Reading the interface between a minibinder and TsaE

The starting design is a 65-residue minibinder that lays two helices, a short strand and its flanking loops against TsaE, a tRNA threonylcarbamoyladenosine biosynthesis protein from Bacillota. Every effect described comes from a computer's assessment of a predicted interface, so neither structures nor outcomes are measured.

Target sequence: MEKTYVIATCNEEDTIRLGKILASVFEDRVIAVCGDLGAGKTHFAKGIALGMGIAKHVTSPTFSILNIYRNGDKTFYHMDAYRLTDEESAYNAGIEDILQPKGITLIEWAENVTDILSDGYVSVNIEKGSDENKRLLYVTADRQSVDRMALLIHEDTDR

Starting binder: SLEDRIVELMKELVKTDSKDKEKRKEIIKEFDEVVDEYKKENPNGLVVLYEVDPDGYIGEKGKRQ

Backbone model:
Amino acid sequence: MEKTYVIATCNEEDTIRLGKILASVFEDRVIAVCGDLGAGKTHFAKGIALGMGIAKHVTSPTFSILNIYRNGDKTFYHMDAYRLTDEESAYNAGIEDILQPKGITLIEWAENVTDILSDGYVSVNIEKGSDENKRLLYVTADRQSVDRMALLIHEDTDR
Amino acid sequence: SLEDRIVELMKELVKTDSKDKEKRKEIIKEFDEVVDEYKKENPNGLVVLYEVDPDGYIGEKGKRQ
């Protein structure tokens, strides 16, 4: 029973705020991010990390493929699957070790690895808006989790 | 209302073929204009649109209406 919400962000600060909210809702989950290249994904990832209490500077894992950040017992795994062209390359990059995190696993370019992901991952598709800072984020997961996400977003926007 | 117009535009966008980039750009432009106006009245920023069938967006299939 999956449900999709669409969230519009108008600037980088909003995208970070959204990431913080998702970090609080989607504990111990894989978040699969698809969509347009580059512009919002680092800010979204920074929001996730901030929501997990990680103060370190989060950088794109395009070349490293996997960056790992820890806060206490929780781990933020940040993977970029752009260069993973088949199942073997994904396994060699260590994807199996990060599919059941104590914390959050965020996978960019996840369309390359969706066949490997366990059921129950959170899907985030990002589409560019009319200018460089605006985004449409399509968030799909189990109904209970995304309804909770929507409630927290409404509380954050002072409804 | 602005909220009603936002919902109407999002429904139109979700139904628009992902390959029809010119039509999607037109819808997104108007959507962003209405959202900007909405944010003048509601400055705290995030716009949440209700449940949509994911058939109209990138890479995923789900229930259709």
């Amino acid at each position: 029973m999956e449900k999709t919400y669409v969230i519009a962000t108008c600037n980088e600060e909003d995208t970070i705020r959204l990431g913080k909210i998702l970090a609080s809702v989607f504990e111990d989950r894989v978040i699969a991010v698809c969509g347009d290249l580059g512009a919002g994904k680092t800010h979204f990832a920074k929001g996730i990390a901030l929501g997990m209490g990680i103060a370190k500077h989060v950088t794109s894992p395009t070349f490293s493929i996997l960056n790992i950040y820890r806060n206490g017992d929780k781990t933020f795994y940040h993977m970029d699957a752009y260069r993973l062209t088949d199942e073997e390359s994904a396994y060699n990059a260590g994807i199996e070790d990060i599919l059941q995190p104590k914390g959050i696993t965020l996978i960019e370019w996840a369309e390359n690895v969706t066949d490997i992901l366990s059921d129950g991952y959170v899907s985030v598709n990002i589409e560019k808006g009319s200018d460089e800072n605006k985004r449409l984020l399509y968030v799909t997961a189990d109904r209970q989790s995304v309804d909770r996400m929507a409630l927290l977003i409404h509380e954050d926007t002072d409804r | 209302s602005l909220e009603d117009r936002i919902v109407e535009l999002m429904k139109e966008l979700v139904k628009t073929d992902s390959k029809d980039k010119e039509k999607r750009k037109e819808i997104i432009k108007e959507f962003d204009e209405v959202v900007d106006e909405y944010k003048k009245e509601n400055p705290n920023g995030l716009v949440v649109l209700y449940e949509v069938d994911p058939d109209g967006y990138i890479g995923e299939k789900g229930k259709r209406q």

The binder's second helix rests Ile28 and Phe31 on the target's Leu136. Around them, its Arg24, Asp36 and Lys39 form salt bridges with the target's Glu127, Lys134 and Asp14, respectively. Further along, binder Leu46 lies against target Ile153, and binder Val52 pairs its backbone with target Thr4. Each mutant is built from, and compared with, the best binder so far, called the working design.

The first mutant combines Tyr50→Lys, Glu51→Asn and Glu60→Pro, all in loops. Tyr50 grazes the target's Thr4 and Tyr5, Glu51 leans on its Lys3, and Glu60 just reaches its Asn125. The thing to know about this trio is that it is predicted to strengthen the interaction, and it becomes the working design. Lys50 now lies against target Tyr5, while Asn51 and Pro60 make only light contact. Lysine's long hydrocarbon stem may suit the aromatic ring, and proline may stiffen the loop, but the credit cannot be divided.

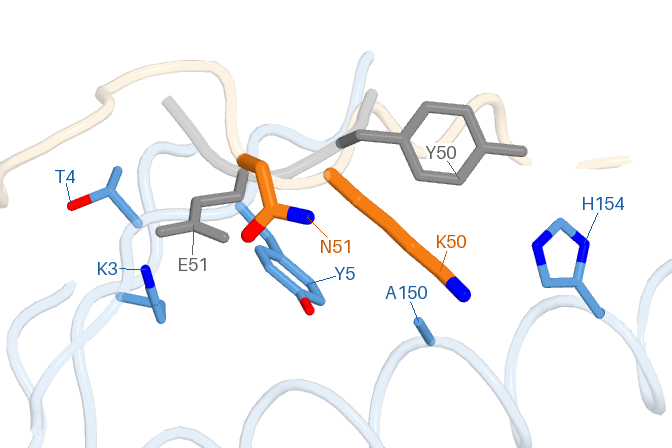
Glu51→Asn and Tyr50→Lys beside target Lys3, Thr4 and Tyr5, with old side chains gray, new ones orange and target residues blue. Only one of the repeated predictions is pictured each time, with dashes for its possible hydrogen bonds; the discussion ignores those that don't recur across predictions.

Next come Val47→Ile and Gly62→Ile. Val47, in the strand, shares a backbone hydrogen bond with target Ala8, and Gly62 has no lasting contact. Assuming the binder acquires both, the complex is expected to be about as stable as before, so neither is kept. The backbone bond survives, and Ile62 only brushes target Asn125. Isoleucine, branched like valine, probably serves the strand equally well.

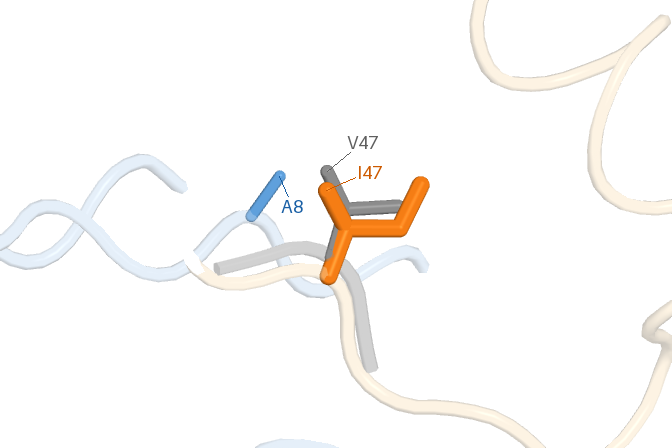
Val47→Ile beside target Ala8.

Another mutant pairs Val47→Ile with Leu46→Ile, in the loop just before the strand. Leu46 nestles against the target's Asp14, Arg17 and Ile153. This variant is predicted to bind far worse, and it cannot be placed reliably on the target. Since Ile47 is tolerated in the previous mutant, suspicion falls on position 46, where moving the branch closer to the backbone may spoil the fit.

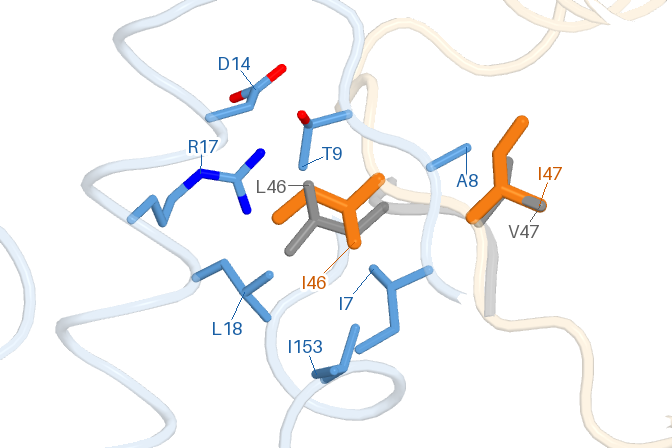
Leu46→Ile and Val47→Ile with target Ala8, Asp14, Arg17, Leu18 and Ile153.

Now Val47→Ile accompanies Asn51→Asp, at a residue that skims the target's Lys3, Thr4 and Tyr5. The modelled complex is likely looser than with the working design. Asp51 gains a salt bridge to target Arg143, but binder Ile28 loses its packing against target Glu127 and Leu136. The new charge may draw the binder into a poorer overall fit, so an added salt bridge need not be a gain.

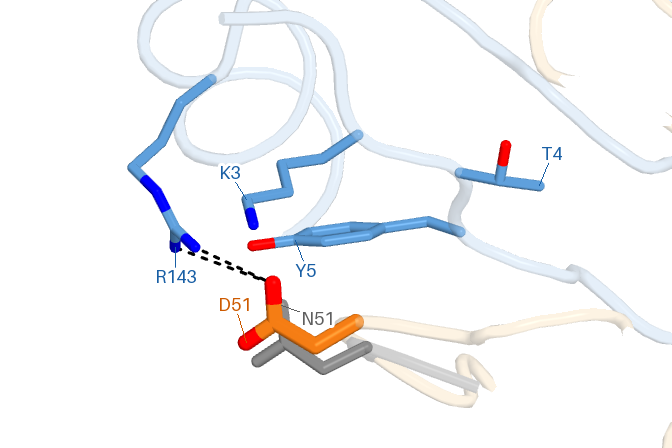
Asn51→Asp with target Lys3, Thr4, Tyr5 and Arg143.

Arg24→Met and Phe31→Gln alter the second helix, where Arg24 bridges to target Glu127 and Phe31 covers target Ala8 and Leu136. Together they greatly weaken the predicted interaction, and no trustworthy arrangement emerges. One edit removes a charge partner and the other puts an amide on a nonpolar patch; either could be responsible.

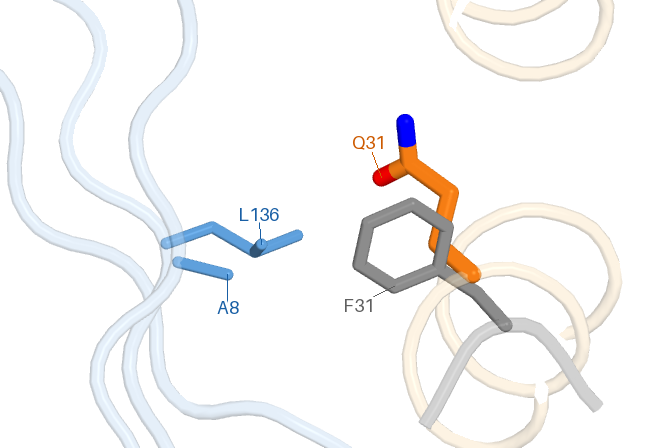
Phe31→Gln beside target Ala8 and Leu136.

Consider Ile28→Leu with Lys61→Gln. Ile28 contacts the target's Glu127, Gly129, Ser130 and Leu136, while Lys61, in the binder's tail, touches target Tyr121 and bridges to Glu2 on the target. With these edits, the complex is expected to be less stable. Leu28 keeps only Gly129 and Ser130 of its target partners, and Gln61 merely grazes target Thr114. Poorer helix packing and the missing salt bridge are both plausible causes.

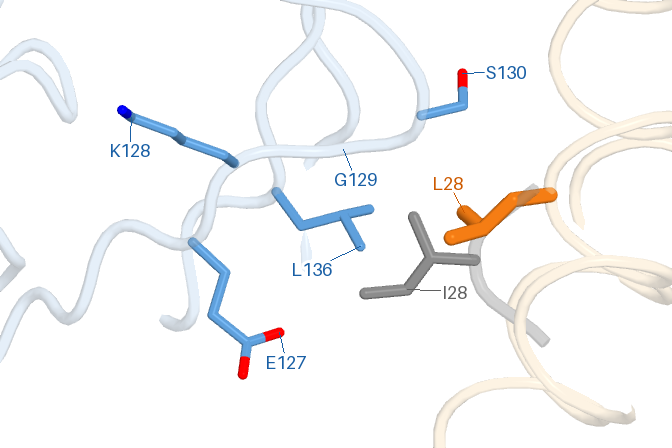
Ile28→Leu with target Glu127, Gly129, Ser130 and Leu136.

The next mutant carries Ile28→Lys, Leu46→Arg and Leu49→Asn. Ile28 and Leu46 sit on the patches around target Leu136 and Ile153, and Leu49, in the strand, meets target Val6 through packing and a backbone hydrogen bond. Predicted binding is far worse, with no dependable placement. Swapping hydrophobic side chains for polar ones probably makes these surfaces costly to bury, though no single edit can be blamed.

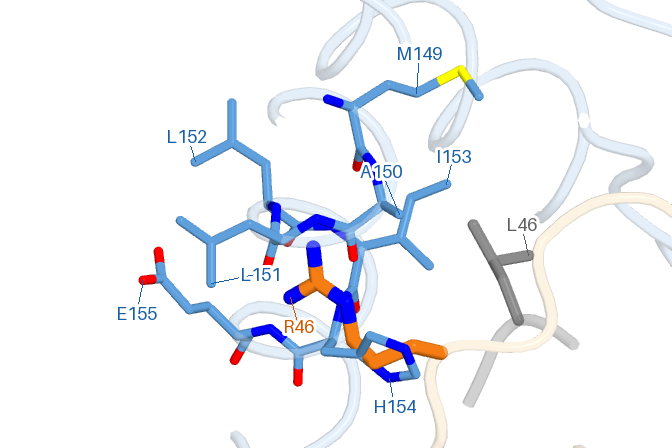
Leu46→Arg, overlaid on the working design's pose, near target Ala150, Ile153 and His154.

Leu49→Gln, Pro60→Phe and Lys61→Leu change strand and tail together. Leu49 pairs with target Val6, Pro60 hovers by target Cys34 and Ser123, and Lys61 bridges to target Glu2. The modelled complex is likely far looser, and the binder sits differently. Gln49 loses steady contact, Phe60 meets target Ala8, and Leu61 bonds to that residue's backbone while lying against the target's Asp14, Leu18 and Ile153. The more hydrophobic tail may be competing for the site normally held by binder Leu46 and Val47.

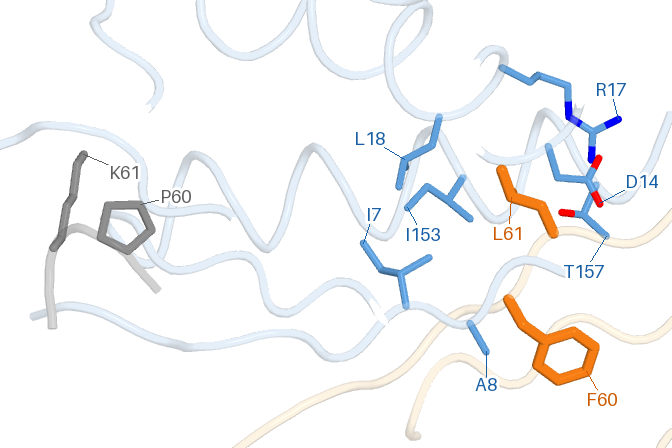
Lys61→Leu and Pro60→Phe near target Ala8, Asp14, Leu18 and Ile153, with the old binder overlaid on the new pose.

Asp32→Lys is tried alongside Asn51→Asp. Asp32, on the second helix, hydrogen-bonds to target Ser130 and lies against target Lys134, whereas Asn51 makes only glancing contact. This pair is predicted to weaken the interaction greatly, leaving the binder's position uncertain. Lys32 may forfeit the hydrogen bonds and repel the target's lysine, adding to any cost of Asp51.

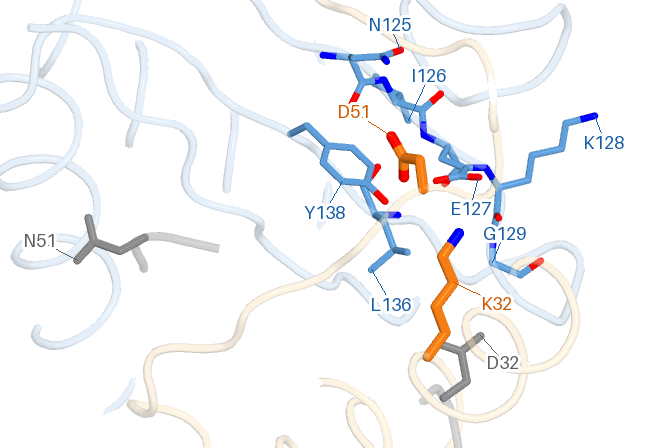
Asp32→Lys and Asn51→Asp, overlaid on the working design's pose, with target Glu127, Lys128, Gly129 and Leu136.

Leu46→Asp comes with Lys50→Tyr, which restores the starting residue. Leu46 touches target Asp14 and Ile153, and Lys50 rests on target Tyr5. If the binder takes both edits, the complex is expected to be far less stable. No clear binding arrangement is found. A carboxylate beside target Asp14 would plausibly be repelled, although the reversion may also contribute.

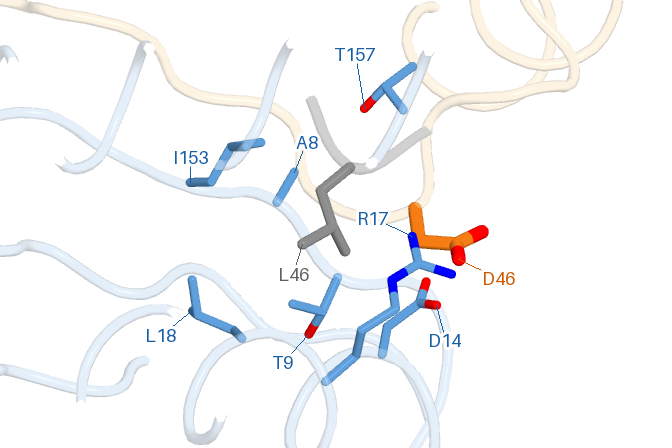
Leu46→Asp, overlaid on the working design's pose, near target Asp14, Arg17, Leu18 and Ile153.

Val47→Leu and Asp53→Glu each add a carbon. Val47 bonds to the backbone of target Ala8, and Asp53, in the loop, only just reaches target Thr4. For this variant, computed binding is far worse. The backbone bond persists, Glu53 has no steady partner, and binder Ile28 slips off target Ser130. These small contact changes do not explain so large a loss.

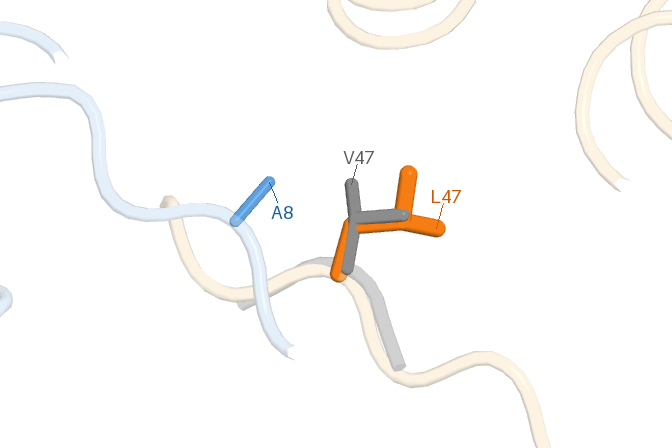
Val47→Leu beside target Ala8.

Ile28→Glu, Leu46→Gln and Asp53→Glu follow. The old residues lie against target Glu127 and Leu136, against target Ile153, and near target Thr4, respectively. The predicted complex is likely far looser, and its geometry is unresolved. Hydrophobic packing is presumably lost on both patches, and Glu28 may repel target Glu127, but Glu53 could matter too.

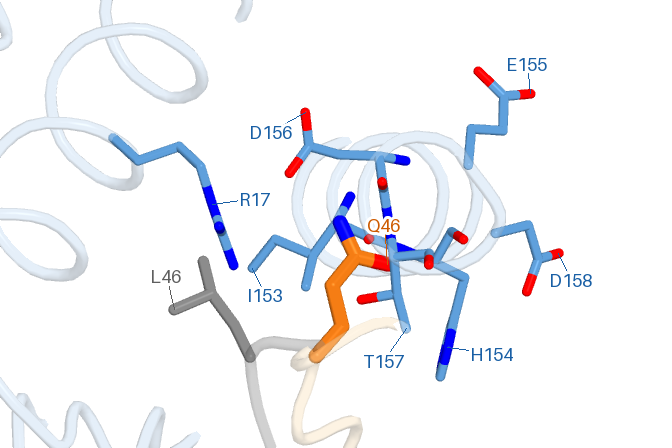
Leu46→Gln, overlaid on the working design's pose, near target Arg17, Ile153 and Thr157.

Gly59→Arg and Lys61→Ala return to the tail. Gly59 has no regular partner, while Lys61 contacts the target's Glu2 and Tyr121. These edits greatly strengthen the predicted interaction, and both enter the working design. Ala61 tucks against the target's Ala32, Val33, Cys34 and Ser123, with backbone hydrogen bonds to its Tyr121, Ser123 and Asn125. The backbones of binder Arg59 and Gly62 bond to target Asn125 and Thr114, respectively. A small side chain probably lets the tail lie close enough to make these bonds, although replacing the flexible glycine may also help.

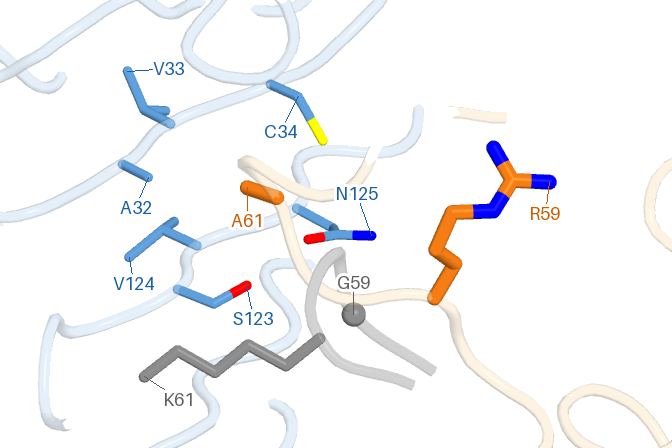
Lys61→Ala and Gly59→Arg near target Ala32, Val33, Cys34, Ser123 and Asn125, with the old binder overlaid on the new pose.

On this background come Phe31→Tyr and Ala61→Arg. Phe31 covers target Ala8 and Leu136, and Ala61 occupies the niche by target Val33. With both changes, the complex is expected to be far less stable, and the binder finds no convincing seat. Arginine is probably too large for the niche, and tyrosine may bring an unsatisfied hydroxyl onto a nonpolar surface.

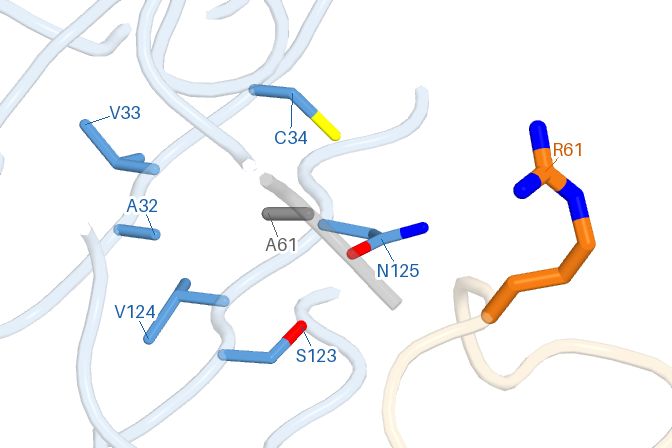
Ala61→Arg, overlaid on the working design's pose, near target Ala32, Val33, Cys34 and Ser123.

Take Phe31→Leu, Asp36→Ser and Leu49→Phe. Phe31 spans target Ala8 and Leu136, Asp36 bridges to target Lys134, and Leu49 pairs with target Val6. This mutant is predicted to bind worse. Leu31 reaches only target Leu136, Ser36 makes a hydrogen bond in place of the salt bridge, and Phe49 keeps the backbone pairing. Reduced contact along the helix is a reasonable explanation, though the edits are not tested separately.

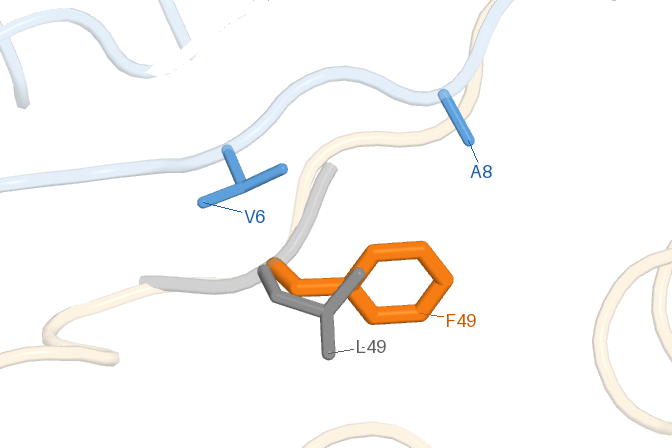
Leu49→Phe beside target Val6 and Ala8.

Leu13→Ile and Ile28→Val place an edit in each helix. Leu13 lightly touches the target's Glu127, Leu136 and Tyr138, and Ile28 fills the space between its Glu127, Gly129, Ser130 and Leu136. The modelled complex is likely looser than with the working design. Val28 retains only target Gly129, Ile13 just brushes target Tyr138, and binder Asn51 and Val52 lose their backbone bonds to target Thr4. Valine may be too short for this space, though Ile13 could share the blame.

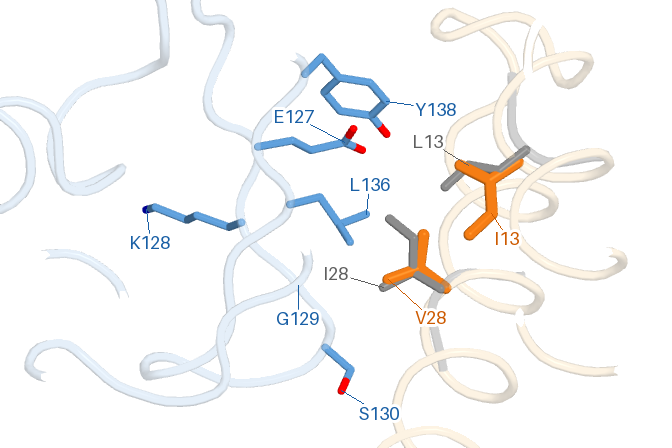
Ile28→Val and Leu13→Ile with target Glu127, Gly129, Ser130, Leu136 and Tyr138.

Gly45→Ala, Asn51→Asp and Ala61→Lys all fall in loops. Gly45 skims target Thr157, Asn51 bonds to the backbone of target Thr4, and Ala61 sits in its niche. The combination is predicted to weaken the interaction. Ala45 changes little, Asp51 trades its backbone bond for a salt bridge to target Arg143, and Lys61 has no stable contact. Binder Arg59 and Gly62 also lose their hydrogen bonds, suggesting that a long side chain at 61 lifts the tail away, though Asp51 may add to the cost.

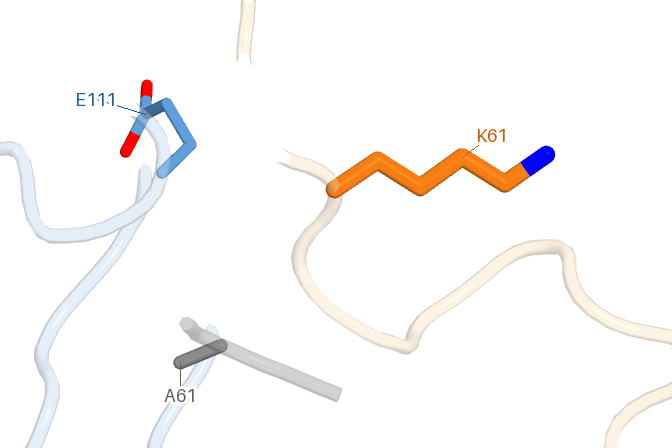
Ala61→Lys with target Glu111, the old binder overlaid on the new pose.

The best design overall carries Tyr50→Lys, Glu51→Asn, Gly59→Arg, Glu60→Pro and Lys61→Ala. It is predicted to bind far better than the start, and its interface is modelled with confidence.

Final binder: SLEDRIVELMKELVKTDSKDKEKRKEIIKEFDEVVDEYKKENPNGLVVLKNVDPDGYIRPAGKRQ

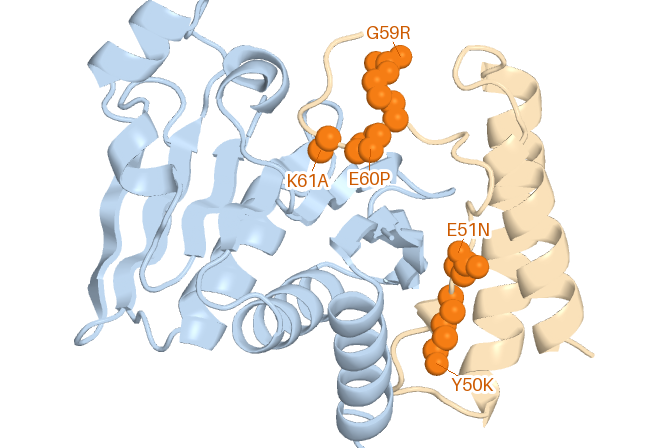
The whole final complex, with the target pale blue, the binder pale orange and side chains that differ from the start as orange spheres.

What does TsaE want from a binder? On the second helix, the predictions favor hydrophobic side chains of particular shape, Ile28 and Phe31, over target Leu136. Around them they favor complementary polar groups: Arg24 for target Glu127, Asp32 and Asp36 for target Ser130 and Lys134, and Lys39 for target Asp14. Along the strand and adjoining loops, they favor Leu46 against target Leu18 and Ile153, valine or isoleucine at 47, backbone pairing with target Ala8, Val6 and Thr4, and Lys50 against target Tyr5. In the tail, they favor a small residue at 61, accompanied by Arg59 and Pro60, with the backbone bonding near target Ser123 and Asn125.

Because every mutant combines edits, the preferences at single positions remain inferences. Within that limit, the predictions argue against polar or reshaped side chains at binder positions 28, 31 and 46, a positive charge at 32, aspartate at 51, the pairing of Leu47 with Glu53, and bulk at 61.